Q: How can a small protein grip a surface crowded with lysines and arginines, with hydrophobic side chains scattered among them? That is the problem posed by this site on a bacterial IS5 family transposase.

Target sequence: MNNNKFNTLNDREWLRLTGIKKSTFNKMLDILKVAEIEKFKKGGKTNKLSLENRLLMTLLYWREYQTYFHLGKSFDISEANCYRNIKWIEDILIKNSDFQQLAGKKALINDYFNDKTIIIDATETPIQRPKKKRQKKQSYSGKKKKHTIKTQVIIEQETKKIIATSFSLGKKHDYALFKESKIPILKNTKLIVDSGYQGIQKNHNNVLIPTKKTKKNPLNKEQKKYNRLVSKMRIIIENIFAILKKFKIITEKYRNRRKRFGLRFNLIASIYNLQLLYLT

Starting minibinder: DDDEEFQEIADDFQENFLKAYEKFDDLDDKDIDKFFEKLVKNFKEFLEKVKKYIDEFKEELRQIYKFFVIFFGPEGDEDFKELRKLFKKIL

The predicted pose of the binder on its target:
Amino acid sequence: MNNNKFNTLNDREWLRLTGIKKSTFNKMLDILKVAEIEKFKKGGKTNKLSLENRLLMTLLYWREYQTYFHLGKSFDISEANCYRNIKWIEDILIKNSDFQQLAGKKALINDYFNDKTIIIDATETPIQRPKKKRQKKQSYSGKKKKHTIKTQVIIEQETKKIIATSFSLGKKHDYALFKESKIPILKNTKLIVDSGYQGIQKNHNNVLIPTKKTKKNPLNKEQKKYNRLVSKMRIIIENIFAILKKFKIITEKYRNRRKRFGLRFNLIASIYNLQLLYLT
Amino acid sequence: DDDEEFQEIADDFQENFLKAYEKFDDLDDKDIDKFFEKLVKNFKEFLEKVKKYIDEFKEELRQIYKFFVIFFGPEGDEDFKELRKLFKKIL
């Protein structure tokens, strides 16, 4: 087994292959080294693959979403070993406070957010068509014309950090998911949303949502400036969604219905936030 | 006015970036270096176009820098190191 299979990659090739920066990979590896020492103290067996190669395999799984069979052949291990190693890495990282960079919805009540702007929007990932009639009906997105998981994402506008995520099946409208997620928001915190969140003004007064011109009421200069601001903020979250969706596991048809989807989305969102921390 | 002109330049830049980024996963191995060279060129052209607006829109330029350079800047890449230096000089 060659632990240095990818050492010859330049920085551009590394980013293309893994979807993350080398510094982020090394941070994740350091976290896993500590966890492996603790596993070994409890009588765990040595692994055929080095920890570095197990992390690379996990990143390739998220990035390219290949089957465990394909990964097993690529890394010269069984499908079962692929599954166990990936699951172990996922479970360690999602629970680690240095890696898990999602503050969660309750963080929004902190006074820090009193004068901040947050952007709320949703994205959808296709899923395998459910066999059960009730789940089939609830997962169908009329908007996307296929079965999906809908993910609501909250970001802080200034830092572009992802604060929290919420999940539903694809039939649920954006505003309905917002209400169900019960996001606690300070009175003065500014919200920026798209038209899918119409009605949110009943929940929060400080909201920016695009103003539509009509034949009777063309947009004035202030409304045009306002709409440009809202449009700019929508571009930011669309770019963030595009960044996250370079990981095919949350972009292509998800093969396990909903199983571990939220965990995997949050792992990818944590990678995104972690990279924001290291690139100043 | 200046706000409308800056915003048109910034929107055009971000739209072109999104189009390029969508193609990233489909690139032939031969075209990877050309892709990154084009990204750097587009950033430099953007900075030139907004040169007279830098002081007025410094915070928006800072956010463009953080978002696009942070994600799409390969670590250790000489062209992106140069780009980061240009942004630090301006901001």

A: It has to suit both charge and shape. The structures and binding effects described here are plausible, but they are computed, not measured. Changed positions always belong to the binder, and the residues they contact belong to the target.

Q: What comes of F to L at position 17, L to V at 27 and I to L at 70?

A: F17 has no steady partner, L27 makes a backbone hydrogen bond to R16, and I70 makes one to K21 while touching L276 and L279. The variant is predicted to bind much more tightly and becomes the current lead. L17 grazes N239, V27 keeps its bond, and L70 lies against I243, Q275 and L276. The binder repositions, and its D11 and Q14 gain hydrogen bonds to target S231 and N239. Better overall seating may explain the gain, though no single change can take credit.

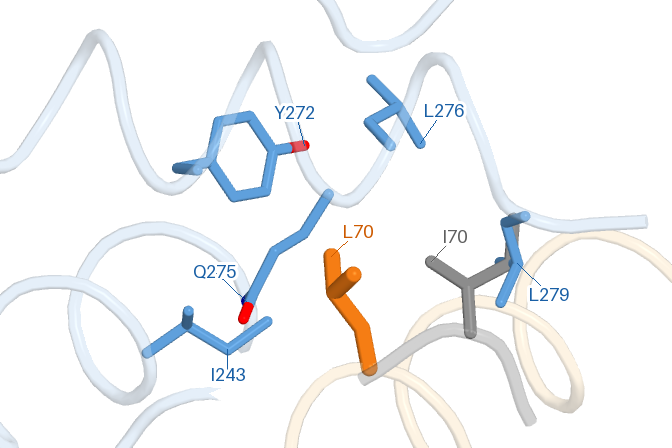
I to L at position 70, old side chain gray and new orange, with target I243, Y272, Q275, L276 and L279 in blue. The close-ups each come from a single predicted structure, whose polar contacts are dashed; the text follows the consensus of the predictions, so the two can differ.

Q: And Q to N at position 14, D to P at 55 and Q to N at 63?

A: Q14 touches I235 and hydrogen-bonds to E238 and N239, D55 has no steady contact, and Q63 touches K160 and I236. This design is predicted to bind more tightly, so these changes also join the current lead. N14 keeps the same partners, P55 stays unengaged, and N63 hydrogen-bonds to K160. Binder E59 gains a salt bridge to target K232, and binder I64 meets target I235. The shorter amides may let the helices settle closer.

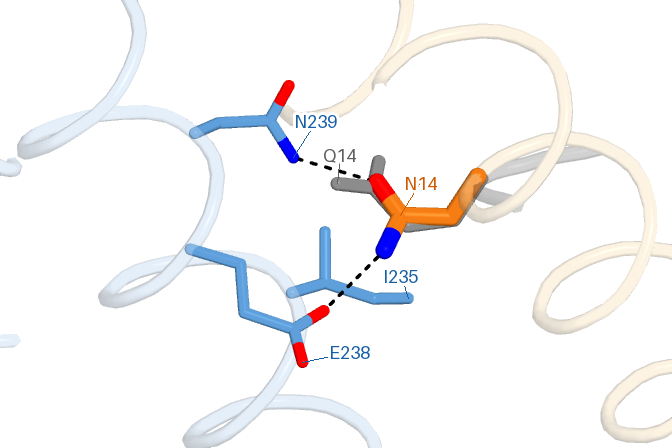
Q to N at position 14, beside target I235, E238 and N239.

Q: What about D to F at position 29, F to S at 67 and F to M at 71, in the second helix?

A: D29 pairs with R16, F67 nestles among K160, I235, I236, N239, I240 and I243, and F71 touches I243 and K246, with a backbone bond to the latter. Weaker binding is predicted, so the current lead stays. F29 loses the salt bridge, S67 contacts only N239, and M71 trades K246 for N239. Serine's new hydrogen bond probably cannot replace a buried ring.

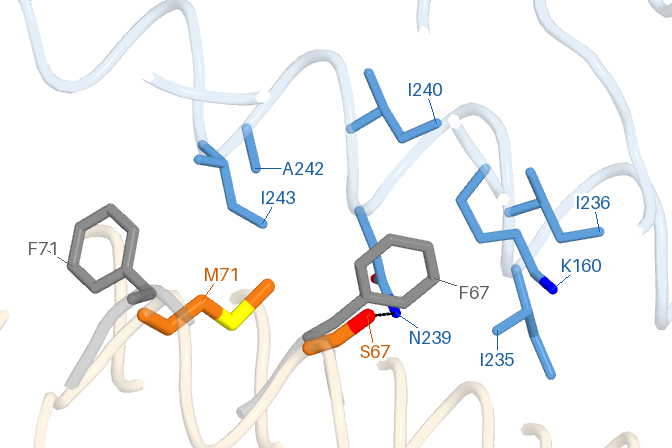
F to S at position 67 and F to M at 71, near target I236, N239, I240 and I243.

Q: How does F to Y at position 36, with E to G at 56 and F to R at 67, fare?

A: F36 rests on R12, E56 pairs with R228, and F67 fills the isoleucine patch. This variant is expected to bind far more weakly and cannot be placed reliably. Burying arginine among isoleucines, beside target K160, is a plausible cause.

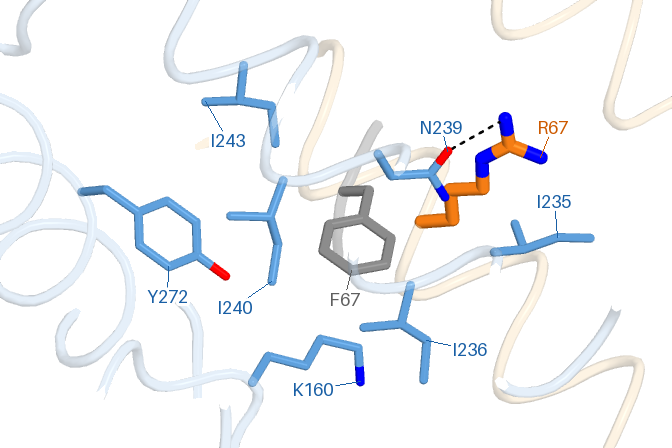
F to R at position 67, with target K160, I236, I240 and I243.

Q: Suppose the step is E to V at position 60, P to S at 74 and D to G at 79?

A: E60 pairs with R228 and touches K232, the loop's P74 lies on target D11, R12 and L15, and D79 pairs with R12. The design is predicted to bind more weakly. V60 retains only K232, while S74 and G79 lose steady contact. Giving up salt bridges and loop packing together is the likely cost.

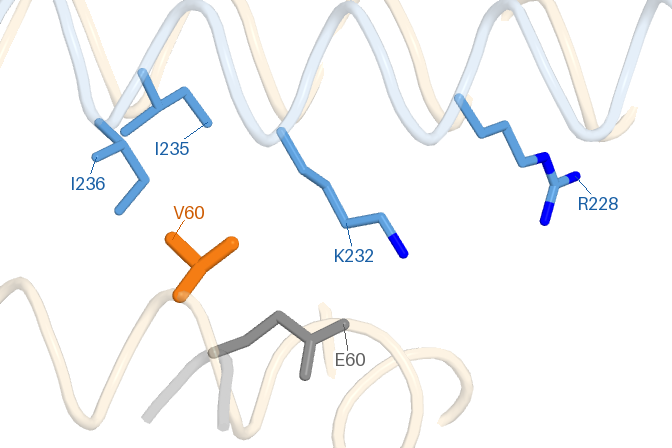
E to V at position 60, beside target R228 and K232.

Q: What follows from D to N at position 33, F to Y at 71 and F to W at 72?

A: D33 pairs with R12, F71 holds I243 and K246, and F72 grazes L15. Predicted binding weakens. N33 offers R12 a neutral hydrogen bond, Y71 keeps its packing but loses the backbone bond, and W72 still only brushes L15. The larger rings seem to add little to offset the lost charge pair.

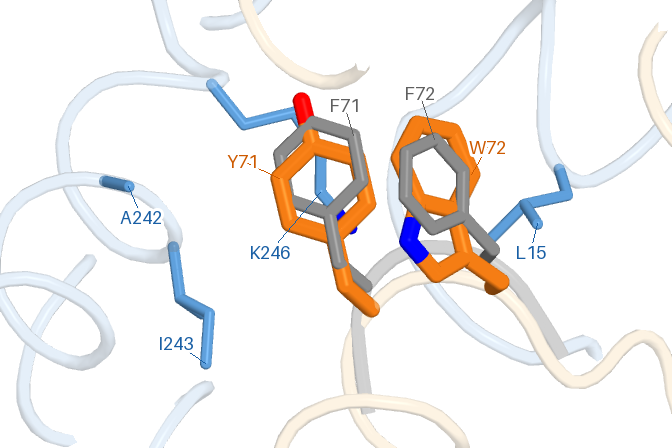
F to Y at position 71 and F to W at 72, near target L15, I243 and K246.

Q: And N to G at position 14, L to M at 18 and F to L at 71?

A: N14 bonds to E238 and N239, L18 touches E238, and F71 spans I243 and K246. The result is predicted to bind much more weakly. G14 loses its contacts, M18 moves to N239, and L71 keeps only I243. Glycine removes the amide and may also loosen the first helix.

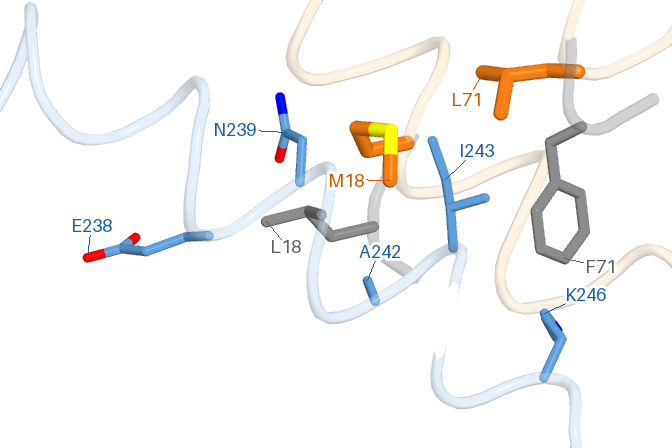
F to L at position 71 and L to M at 18, with target E238, N239, I243 and K246.

Q: What of F to A at position 67, L to A at 70 and D to E at 77?

A: F67 covers the isoleucine patch, L70 now touches I243, Y272, Q275, L276 and L279, and D77 pairs with R12. Far weaker binding is predicted, with no dependable arrangement of the complex. The alanines probably hollow out the interface's hydrophobic center.

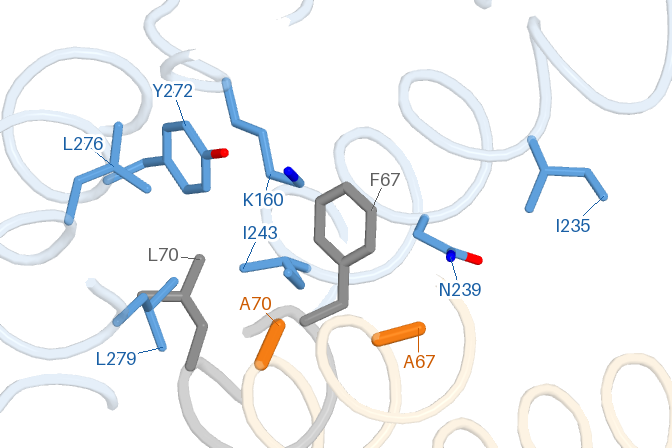
L to A at position 70 and F to A at 67, near target I235, I243, Y272 and L276.

Q: How about E to V at position 59, F to L at 67 and E to K at 75?

A: E59 pairs with K232, F67 sits among the isoleucines, and E75 touches K21 while hydrogen-bonding to K22 and S23. This one is modelled to bind much more weakly. L67 remains in the patch, but V59 disengages and K75 merely brushes T280. Lysine cannot accept glutamate's hydrogen bonds and is probably repelled by the target's lysines.

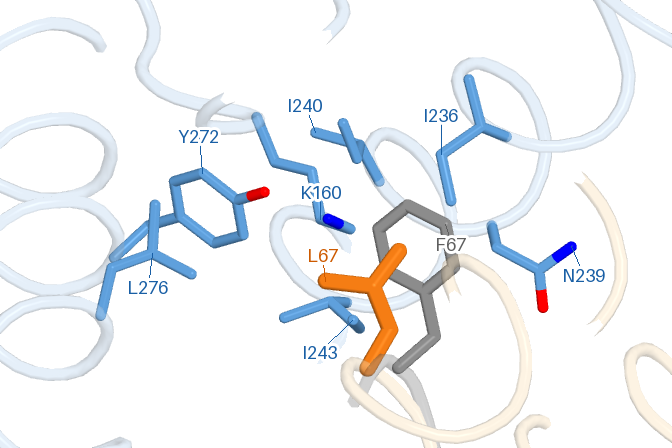
F to L at position 67, among target I236, I240, I243 and Y272.

Q: What happens with E to L at position 4, N to L at 14 and D to Q at 25?

A: Along the first helix, E4 touches L219, N14 bonds to E238 and N239, and D25 pairs with R63. The prediction is much weaker binding. The binder shifts, L4 grazes L229, L14 touches I235 and N239 without hydrogen bonds, and Q25 loses R63. Those polar links may help align the helix.

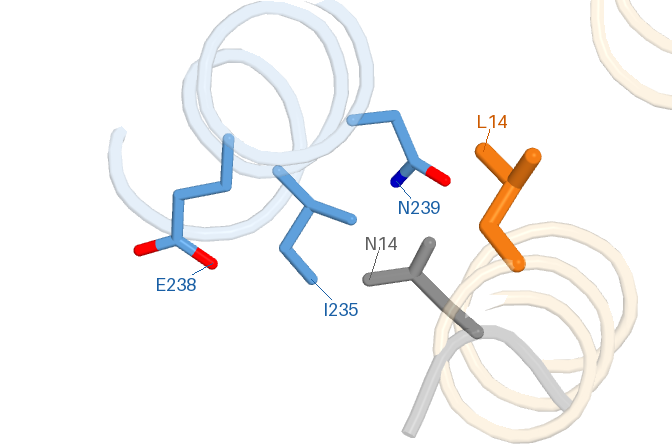
N to L at position 14, with target I235, E238 and N239.

Q: And D to E at position 11, I to R at 64 and F to L at 67?

A: Binder D11 pairs with K213 and bonds to S231, while I64 and F67 lie on the patch around I235. The variant is predicted to bind far more weakly. Its placement is uncertain, so contacts cannot explain this, though arginine seems ill suited to that hydrophobic surface.

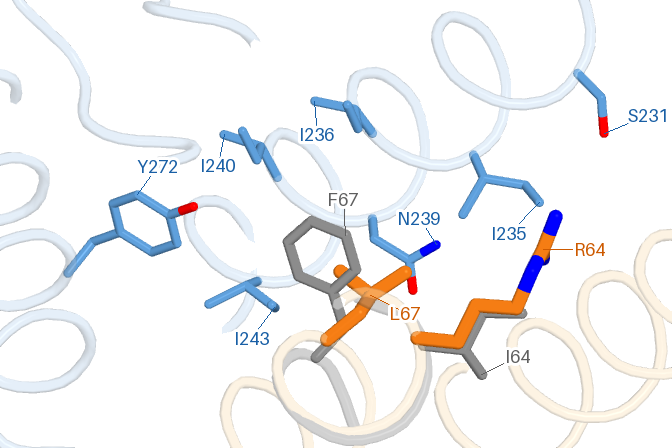
F to L at position 67 and I to R at 64, overlaid on the current lead's pose near target I235, I236 and I240.

Q: What do E to N at position 56, E to L at 60 and D to N at 79 do?

A: E56 and E60 form salt bridges with R228, and D79 with R12. Binding is expected to be far weaker, and no trustworthy pose emerges. Each change removes a negative charge facing an arginine, which suggests lost electrostatic attraction.

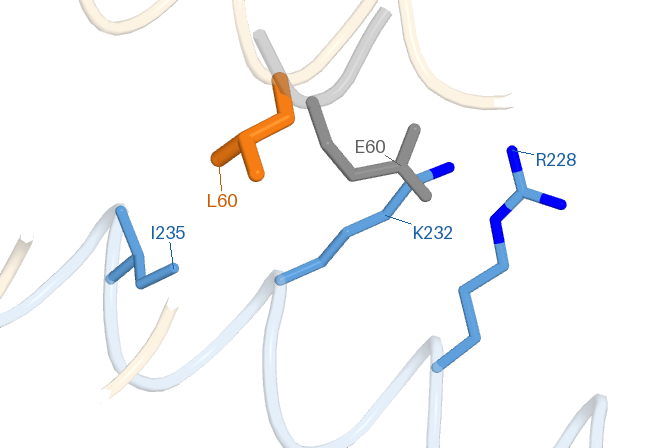
E to L at position 60, overlaid on the current lead's pose beside target R228 and K232.

Q: What about Q to D at position 7, F to L at 71 and P to E at 74?

A: Q7 skims K213, R228 and S231, F71 holds I243 and K246, and P74 rests on target D11, R12 and L15. The design is predicted to bind much more weakly, and its contacts are unresolved. Losing the aromatic ring and proline's rigidity may unsettle the helix end and loop.

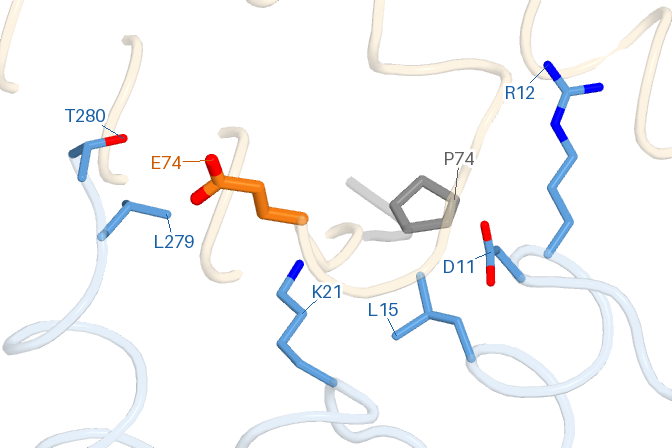
P to E at position 74, overlaid on the current lead's pose near target D11, R12 and L15.

Q: And N to L at position 14, with F to W at both 24 and 57?

A: N14 bonds to E238 and N239, F24 lies on R16, and F57 on R228. Predicted binding weakens sharply. L14 touches only I235, W24 stays on R16, and W57 just reaches K232. Binder D11 also loses target K213 and S231. Missing polar links are again a likely contributor.

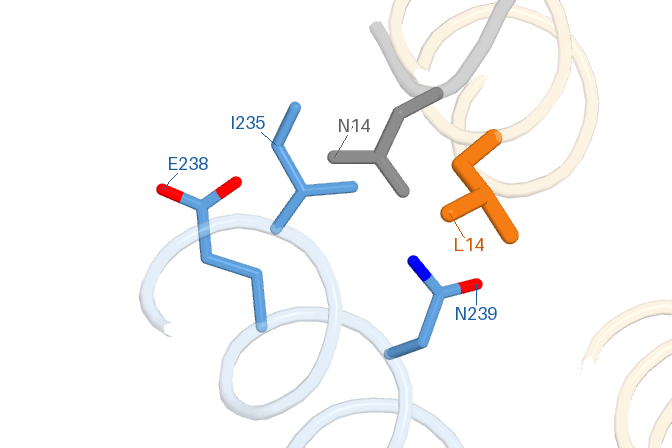
N to L at position 14, facing target I235, E238 and N239.

Q: How do L to K at position 18, F to Y at 67 and E to D at 75 fare?

A: L18 touches E238, F67 occupies the isoleucine patch, and E75 bonds to K22 and S23. The variant is predicted to bind much more weakly. K18 gains a salt bridge to E238, but Y67 loses I235 and I236, and D75 only grazes K21. The hydroxyl may fit poorly, and aspartate seems too short.

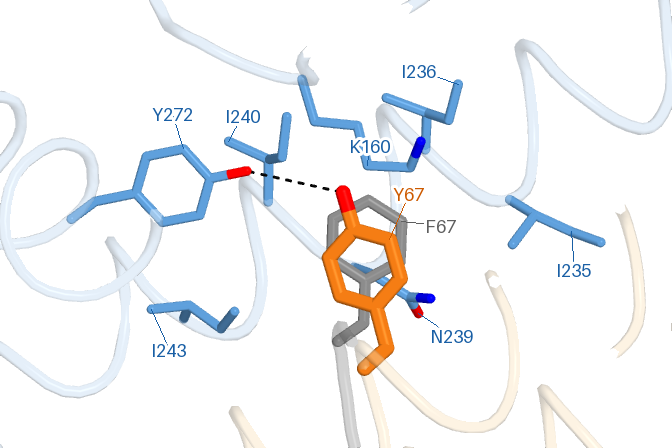
F to Y at position 67, among target K160, I235, I236, I240 and I243.

Q: Which design comes out best?

A: The one carrying only the changes from the first two steps, which is predicted to bind much more tightly than the start, with a confidently modelled interface.

Its sequence: DDDEEFQEIADDFNENLLKAYEKFDDVDDKDIDKFFEKLVKNFKEFLEKVKKYIPEFKEELRNIYKFFVLFFGPEGDEDFKELRKLFKKIL

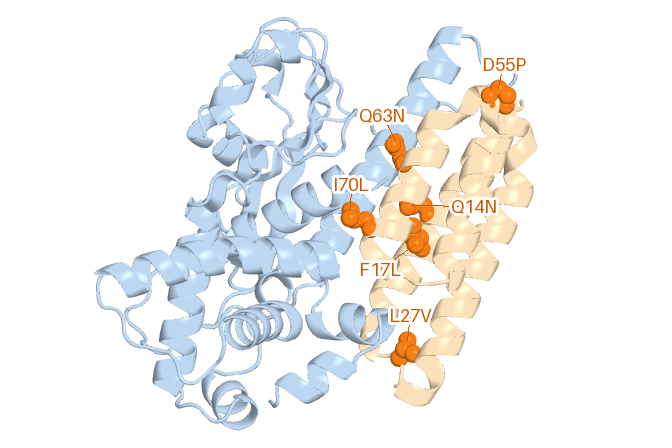
The final complex, target pale blue and binder pale orange, with side chains that differ from the start as orange spheres.

Q: So what does this target want from a binder?

A: The predictions favor a hydrophobic center with an acidic rim, although grouped changes make each position's role an inference. Binder F67, L70 and F71 cover the surface around target I243, while an amide at binder position 14 bonds to target E238 and N239. Binder D33, D77 and D79 meet target R12, binder D25 and D29 meet target R63 and R16, and binder E56, E59 and E60 meet target R228 and K232. The binder's loop does best with proline at 74 and glutamate at 75.

The predictions argue against shrinking the central side chains or making them polar, removing the amide at 14, neutralizing the rim's acids, and shortening or reversing the charge at 75.